# A two-helix minibinder against a Legionella transcription activator

The surface this binder covers on its target, a transcription activator from Legionella, is built mostly from helices. Aromatic rings, prolines and isoleucines lie among polar side chains, and the 66-residue minibinder lays its second helix across them. All structures and binding effects here come from computation, not measurement.

The target sequence, possibly one domain of the protein: MMPATPKLQTVNEFHIVGLSVRTDNANEFNPFTAKLPALWQQLHQQAWVKPTHAGIYGVYSDYESDVNGAYTVTAGVALSDNPSPDPSLAMITVPQGSYLVFTSQGMMPQAIIHAWQSVWAYFAANPGHRRTYRVDFEHYSGPLECAVYIGIHDA

The starting design: NKKTLKEQAEEVKKEIEELEKEMEEELEEAGNDEEEIWNIHSFYISRLTSLMMKLFFLEEEIKANQ

The predicted pose of the binder on its target:
């Protein structure tokens, strides 16, 4: 056993401003219907986004059900980092709550993929843990550092 | 003619390998151009993550059927 155990963390409410798309996994598995690649490219072209991965969020919200249903992804930055956003931008609230935090270090894309693989492995091994499916998010805190936050119910 | 779970997993592995190869070729061409590197990563991260998720759950289903 070598992977780090995820840390339980309380996250205070905050807001993300950015670009948003509605999708599902069937769309994302197919290169001709996938929407997320264009979303992320469009984000990195925005004047208010720095050219490093620092301070970037990918927020999964508005789940129809669970990972098998539709969901919304908002790619953006904290409102504190873009405090007078263009009114055409999407805004999403990350709710206050309990999150399991899966950190990863290294070069992209491998670091973020490893974080997600840790999420999938953890919940497969711990079926009694209950994801809320309210909001989950990726946080890119630097060019070689990221984390995935998975919302869970309190015990 | 239905594909088995193992055949589906193998196809996903091949798709991942091809995407990784495409990404590496683009990164080689980009060299030290930081803006182009970010553009390349922005495109490939979500594609690779989605396929890695699909593979993970196919492999879990295969294990459950053993």
């Amino acid at each position: 056993m070598m992977p780090a155990t995820p840390k339980l963390q309380t996250v205070n409410e905050f807001h993300i401003v950015g670009l948003s798309v509605r999708t599902d996994n069937a769309n994302e598995f197919n290169p001709f219907t996938a929407k997320l690649p264009a979303l992320w490219q469009q984000l990195h072209q925005q004047a208010w986004v720095k050219p490093t991965h620092a301070g970037i969020y990918g927020v999964y919200s508005d789940y129809e059900s669970d990972v098998n249903g539709a969901y919304t992804v908002t790619a953006g930055v904290a409102l504190s980092d873009n405090p007078s956003p263009d009114p055409s931008l999407a805004m999403i609230t990350v709710p206050q709550g309990s999150y399991l935090v899966f950190t990863s270090q290294g070069m992209m894309p491998q670091a973020i993929i490893h974080a997600w693989q840790s999420v999938w492995a953890y919940f497969a091994a711990n079926p009694g843990h209950r994801r809320t499916y309210r909001v989950d998010f990726e946080h890119y805190s630097g060019p070689l550092e990221c984390a995935v936050y998975i919302g869970i119910h309190d015990a | 003619n239905k594909k088995t779970l193992k055949e589906q997993a193998e196809e996903v592995k091949k798709e991942i390998e091809e995407l990784e190869k495409e990404m590496e070729e683009e990164l080689e061409e980009a060299g030290n151009d930081e803006e182009e590197i970010w553009n390349i990563h922005s495109f490939y991260i979500s594609r690779l993550t989605s396929l890695m998720m699909k593979l993970f759950f196919l492999e879990e289903e295969i294990k459950a059927n053993q």

Each variant is made from the working design, the best so far, and compared with it.

## The aromatic residues of the second helix

Binder Phe56 rests against target Trp120, Ala121 and Ala124. Is F56Y likely to make the binder stickier? No, it is predicted to be far less sticky. Tyrosine stays on Trp120 and hydrogen-bonds to its backbone, but leaves both alanines, and packing is lost elsewhere along the helix. The added hydroxyl probably suits this nonpolar patch poorly.

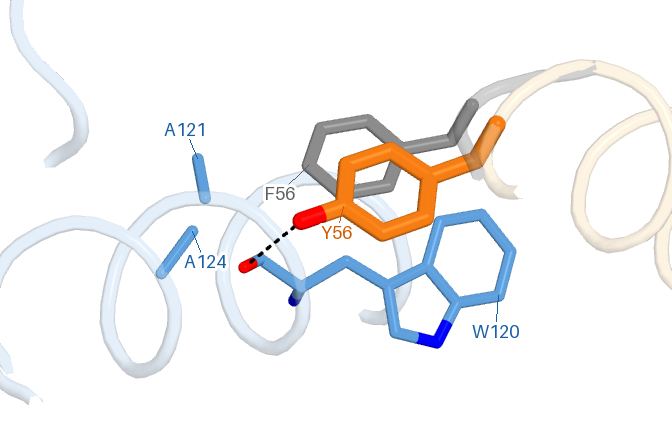
F56Y beside target Trp120, Ala121 and Ala124, with the old side chain gray, the new one orange and target residues blue. Here and below, any dashes link polar atoms that lie close in one sampled model; the description keeps to bonds found in a majority of the models.

Binder Ser42 touches target Trp40 and Gln41 and hydrogen-bonds to His44, binder Phe57 touches target Trp120, and binder Glu15 has no steady partner. Would ordering E15Q/S42Y/F57V give us a better binder? No, a much worse one is predicted. Tyr42 keeps only Trp40, while Gln15 and Val57 make no lasting contact. Binder Asn39 picks up target His44, but crowding at 42 or lost packing at 57 may outweigh that.

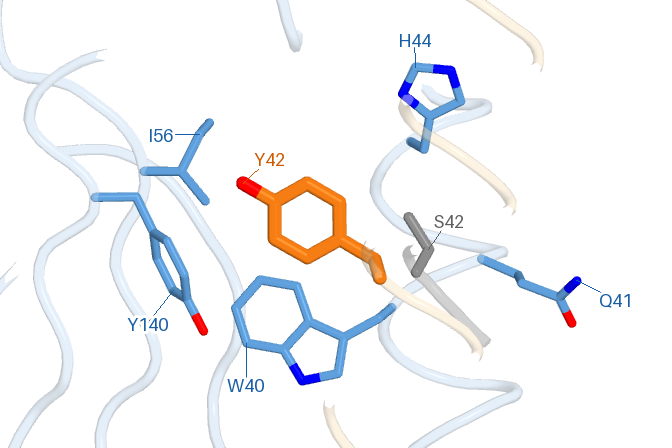
S42Y near target Trp40, Gln41 and His44.

Binder Phe43 lies on target Pro37 and Gln41, and binder Lys54 on target Phe29. Does F43Y/K54L/F56W, which also enlarges the ring facing target Trp120, reduce affinity? Yes, predicted affinity falls sharply. The variant has no reliable placement on the target, so we cannot tell which replacement is responsible.

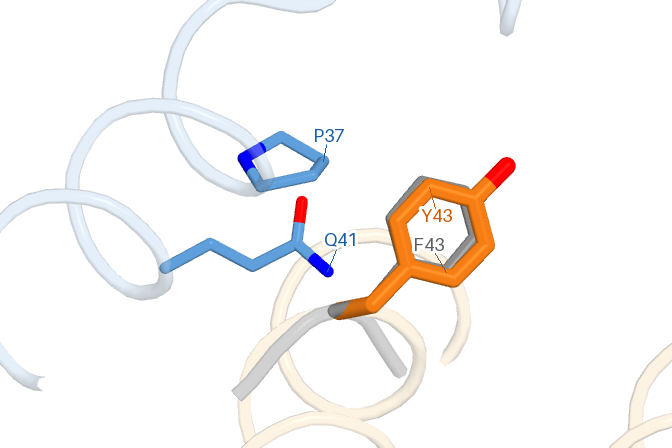
F43Y by target Pro37 and Gln41, with the variant laid onto the earlier pose.

## The middle of the second helix

Binder Leu48 packs against target Ile113. Does L48Q make a weaker binder? Yes, far weaker in the prediction, with no trustworthy bound arrangement. Glutamine is similar in size but polar, so this position probably needs a hydrophobic side chain, whether for the target or for the binder's own packing.

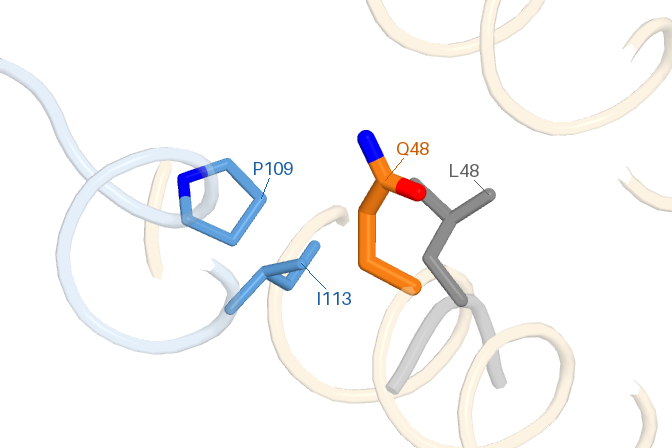
L48Q near target Pro109 and Ile113.

Binder Met53 spans target Asn25, Phe29 and Trp120, while binder Ser42 sits by target Trp40 and binder Phe56 by target Trp120. Would S42T/M53Y/F56S compromise the hold? Yes, the predicted loss is severe, and the binding position becomes uncertain. Removing the ring at 56 is a plausible cause, though either other replacement could contribute.

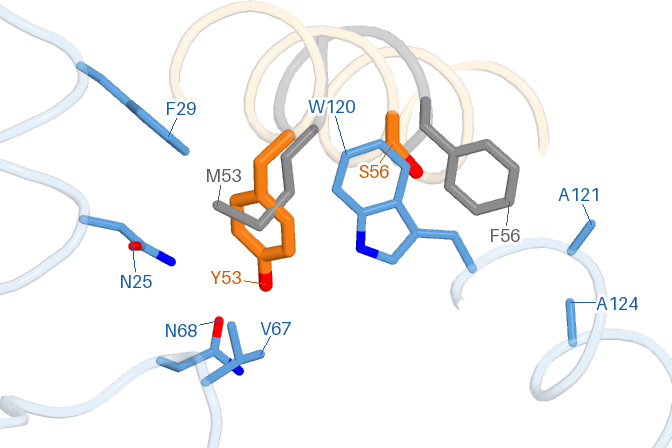
M53Y and F56S among target Asn25, Phe29, Trp120 and Ala124.

Binder Ile45 touches target Pro109 and Ile112, binder Thr49 meets target Trp116 and Trp120, and binder Leu51 grazes target Phe29. Would I45Q/T49P/L51W be worth keeping? No, computed binding declines steeply, and no dependable complex emerges. Proline lacks the backbone NH that a helix relies on, making it a natural suspect, but it is not tested alone.

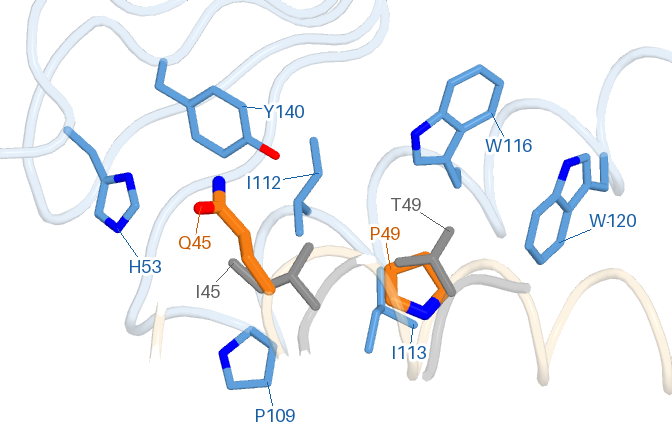
I45Q and T49P near target Pro109, Ile112, Trp116 and Trp120, overlaid on the earlier pose.

Binder Ser42 still has its hydrogen bond to target His44. Is S42A likely to make the binder stickier? Yes, it is predicted to be stickier, and this variant becomes the working design. Alanine gives up the hydrogen bond but still packs on target Trp40 and Gln41. It favors a helix and has no hydroxyl to strip of water, which may more than repay the loss.

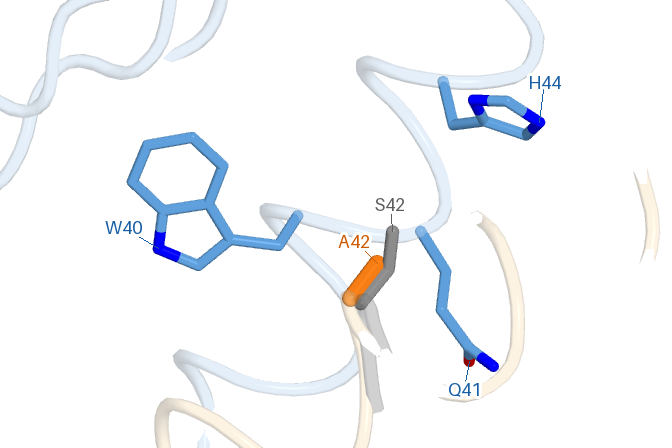
S42A against target Trp40, Gln41 and His44.

Would ordering I45G, which removes the binder side chain lying on target Pro109 and Ile112, give us a better binder? No, the prediction is far worse, with no settled position on the target. Glycine offers little packing and loosens a helix, and in this particular design nothing seems to compensate.

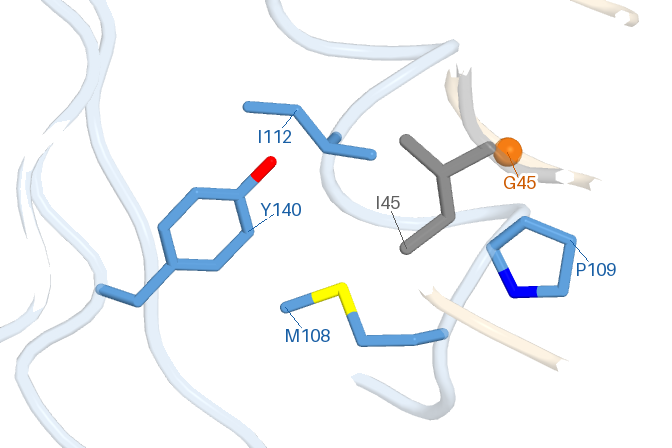
I45G near target Met108, Pro109 and Ile112, superposed on the earlier pose.

## Around target Trp120 and the interface margins

Binder His41 touches target Met108, binder Met52 lies on target Ile113 and Trp120, and binder Met53 reaches target Asn25, Phe29 and Trp120. Does H41I/M52N/M53L reduce affinity? No, predicted affinity increases, and all three replacements enter the working design.

Asn52 keeps methionine's partners and adds a hydrogen bond to target Gln117. Leu53 retains Phe29 and Trp120, while Ile41 only brushes Met108. Elsewhere, binder Glu35 forms a salt bridge with target Lys50, binder Phe57 reaches target Phe29, and binder Leu48 eases off target Ile113. Adding a polar bond while retaining aromatic packing may explain the gain, but the credit is shared.

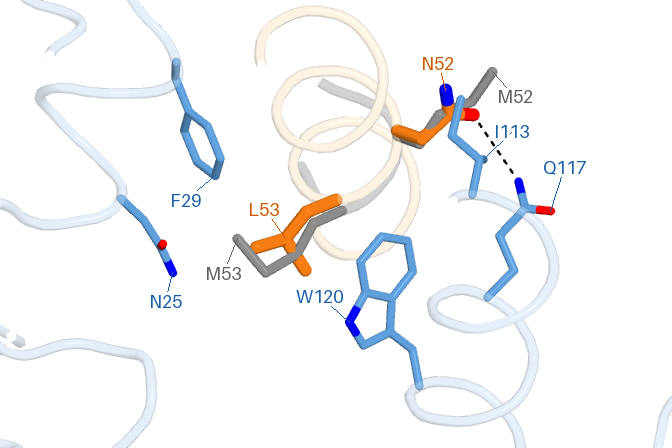
M52N and M53L with target Phe29, Ile113, Gln117 and Trp120.

Binder Leu48 now just skims target Pro109 and Ile113, binder Phe56 rests on target Trp120, and binder Glu60 grazes target Ala124. Does L48Q/F56Y/E60Y make a weaker binder? Yes, a much weaker one is predicted, without a credible docked position. L48Q and F56Y each fare badly alone in the starting design, so we learn little about Tyr60 on the binder.

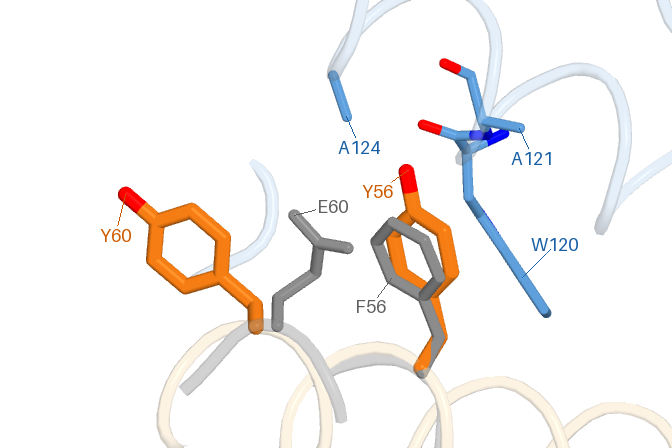
F56Y and E60Y near target Trp120, Ala121 and Ala124, laid over the earlier pose.

Binder Leu51 makes only glancing contact with target Phe29. Would L51D compromise the hold? Yes, the modelled hold loosens. Aspartate finds no steady partner. Binder Trp38 gains contacts, but the Glu35 salt bridge and binder Asn39's hydrogen bonds to target Gln41 disappear. The local contact explains little; aspartate may unsettle the helix itself.

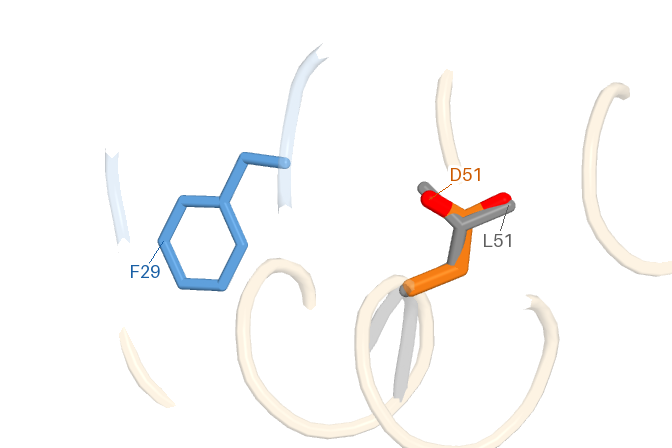
L51D beside target Phe29.

In the working design, binder Asn39 packs on target Gln41 and hydrogen-bonds to it. Would N39A be worth keeping? Not especially; predicted binding barely changes, and the working design stays. Alanine only brushes target Gln41 and His44, and the Glu35 salt bridge goes, while binder Trp38 settles on target Met108 and Pro143. The losses and gains may simply balance.

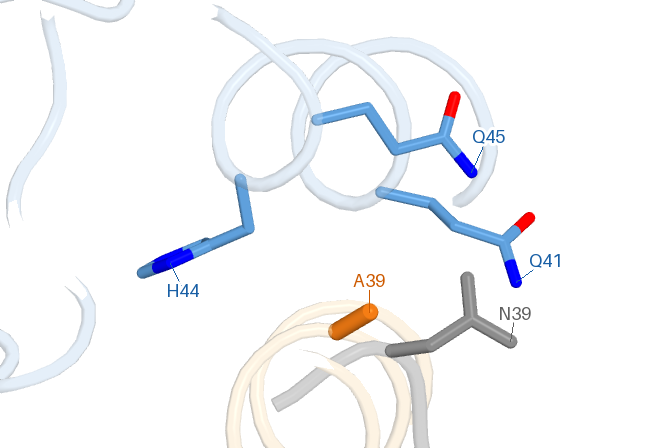
N39A near target Gln41, His44 and Gln45.

Is F56R, replacing the binder ring that rests on target Trp120, likely to make the binder stickier? No, it is predicted to be less sticky. Like tyrosine, arginine touches Trp120 and hydrogen-bonds to its backbone. That bond apparently cannot make up for replacing a wholly nonpolar ring.

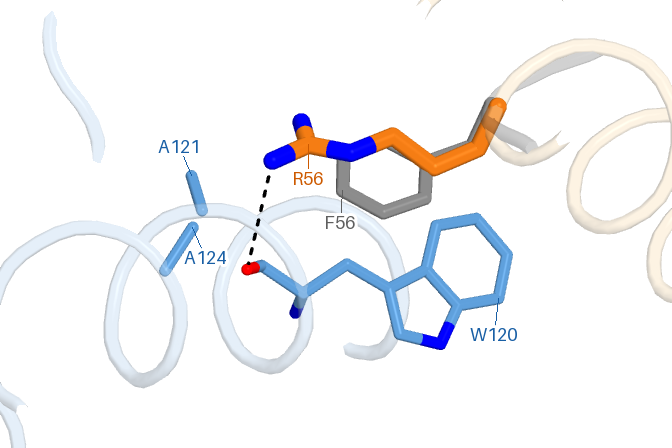
F56R with target Trp120, Ala121 and Ala124.

Binder Glu15 grazes target Pro31, binder Leu53 touches target Phe29 and Trp120, and binder Lys54 lies along that same Phe29. Would ordering E15M/L53Y/K54D give us a better binder? No, a far worse one is expected. Met15 reaches Phe29, but Tyr53 trades it for target Val67, and Asp54 hardly touches it. Poorer coverage of Phe29 from the second helix may be the cost, although no replacement is isolated.

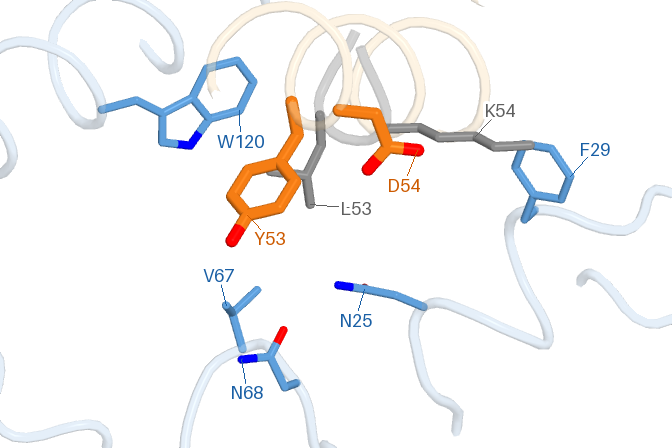
L53Y and K54D near target Phe29, Val67 and Trp120.

Besides Glu15 near target Pro31, the binder has Ala42 on target Trp40 and Gln41, and Asn52 bonded to target Gln117. Does E15W/A42L/N52L reduce affinity? Yes, computed affinity drops greatly, and the binder cannot be placed with confidence. Leucine cannot make asparagine's hydrogen bond, and added bulk at 15 or 42 could also interfere.

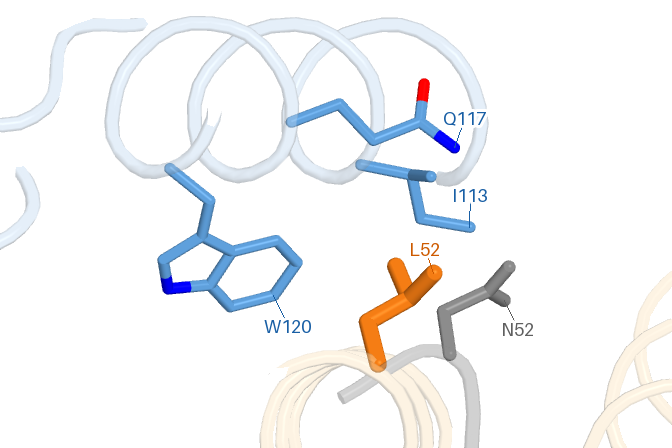
N52L beside target Ile113, Gln117 and Trp120.

## Between target Glu28 and Pro109

Binder Asn39 bonds to target Gln41, binder Ile45 covers target Met108, Pro109 and Ile112, and binder Ser50 touches target Glu28. Does N39A/I45G/S50K make a weaker binder? No, a stronger one is predicted, and it becomes the working design.

The binder's new Lys50 hydrogen-bonds to target Asn25, Tyr60 and Tyr71 and packs on Glu28 and Phe29. Ala39 and Gly45 barely meet the target, and the Glu35 salt bridge is lost. Since N39A alone is neutral and I45G alone harms an earlier design, lysine's long reach into a polar site is the likeliest benefit. S50K is never tested alone, however, and the glycine may behave differently among its new neighbors.

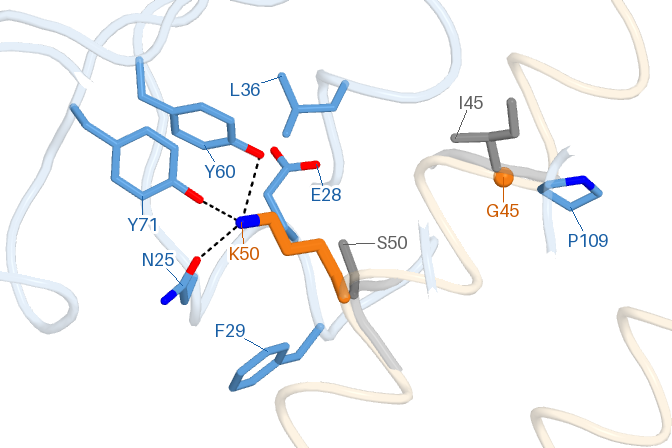
S50K and I45G with target Asn25, Glu28, Phe29, Tyr60, Tyr71 and Pro109.

Binder Ile41 now packs on target Met108 and Pro109, binder Phe43 on target Pro37 and Gln41, and binder Leu48 lightly meets target Pro109 and Ile113. Would I41E/F43M/L48R compromise the hold? Yes, badly, according to the prediction, which gives no convincing complex. Charges beside this hydrophobic stretch may be costly, as may losing the ring at 43.

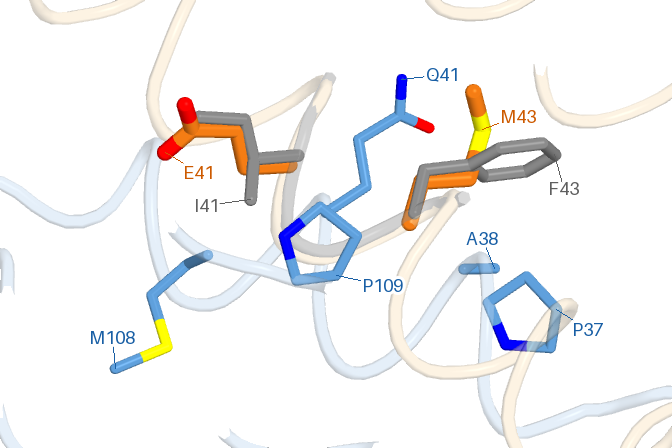
F43M and I41E near target Pro37, Gln41, Met108 and Pro109, shown on the earlier pose.

Binder Glu24 has no steady target contact, binder Ile41 lies on target Met108 and Pro109, and binder Thr49 on target Trp116 and Trp120. Would E24D/I41A/T49I be worth keeping? Not especially; predicted binding is about the same, so it is set aside. Ile49 adds target Ile112 and Ile113, and Asp24 still has no partner. Ala41 loses Pro109, and binder Trp38 leaves target Met108 and Pro143, perhaps cancelling the added packing.

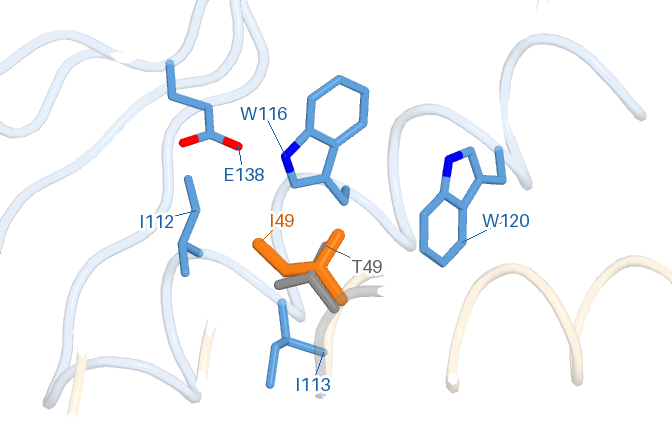
T49I among target Ile112, Ile113, Trp116 and Trp120.

## The interface as a whole

The best design carries N39A/H41I/S42A/I45G/S50K/M52N/M53L. It is predicted to bind far better than the start, with a confidently modelled interface.

Its sequence: NKKTLKEQAEEVKKEIEELEKEMEEELEEAGNDEEEIWAIIAFYGSRLTKLNLKLFFLEEEIKANQ

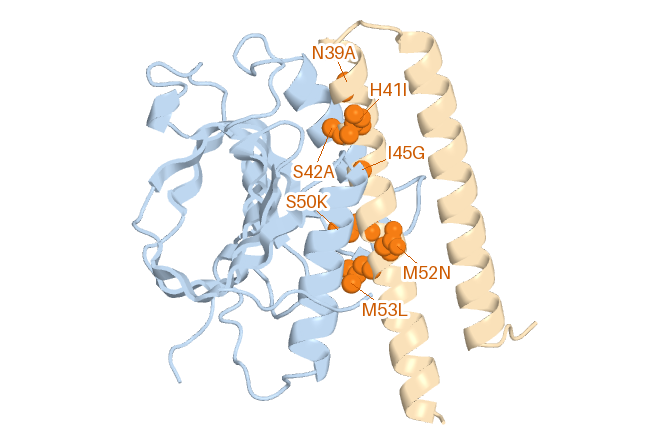
The final complex, target pale blue and binder pale orange, with side chains that differ from the start as orange spheres.

The predictions favor a helix that covers target Phe29 and Trp120 with nonpolar groups, here binder Leu53, Phe56 and Phe57, helped by the long side chain of Lys54. At the other end, binder Trp38, Ile41 and Phe43 cover target His44, Met108, Pro109 and Pro37. Binder position 42 does best with a small alanine against target Trp40, and 48 and 51 favor leucine despite their light contact.

Polar side chains appear useful where they meet matching partners: binder Lys50 with target Asn25, Tyr60 and Tyr71, and binder Asn52 with target Gln117, though both arrive alongside other replacements. Binder position 39 tolerates alanine, while glycine at 45 is favored only in combination.

The predictions argue against glutamine at binder position 48, aspartate at 51, and tyrosine or arginine at 56, even when the last two add a hydrogen bond. With less certainty, they also discourage bulk at 42, proline at 49 and tyrosine at 53.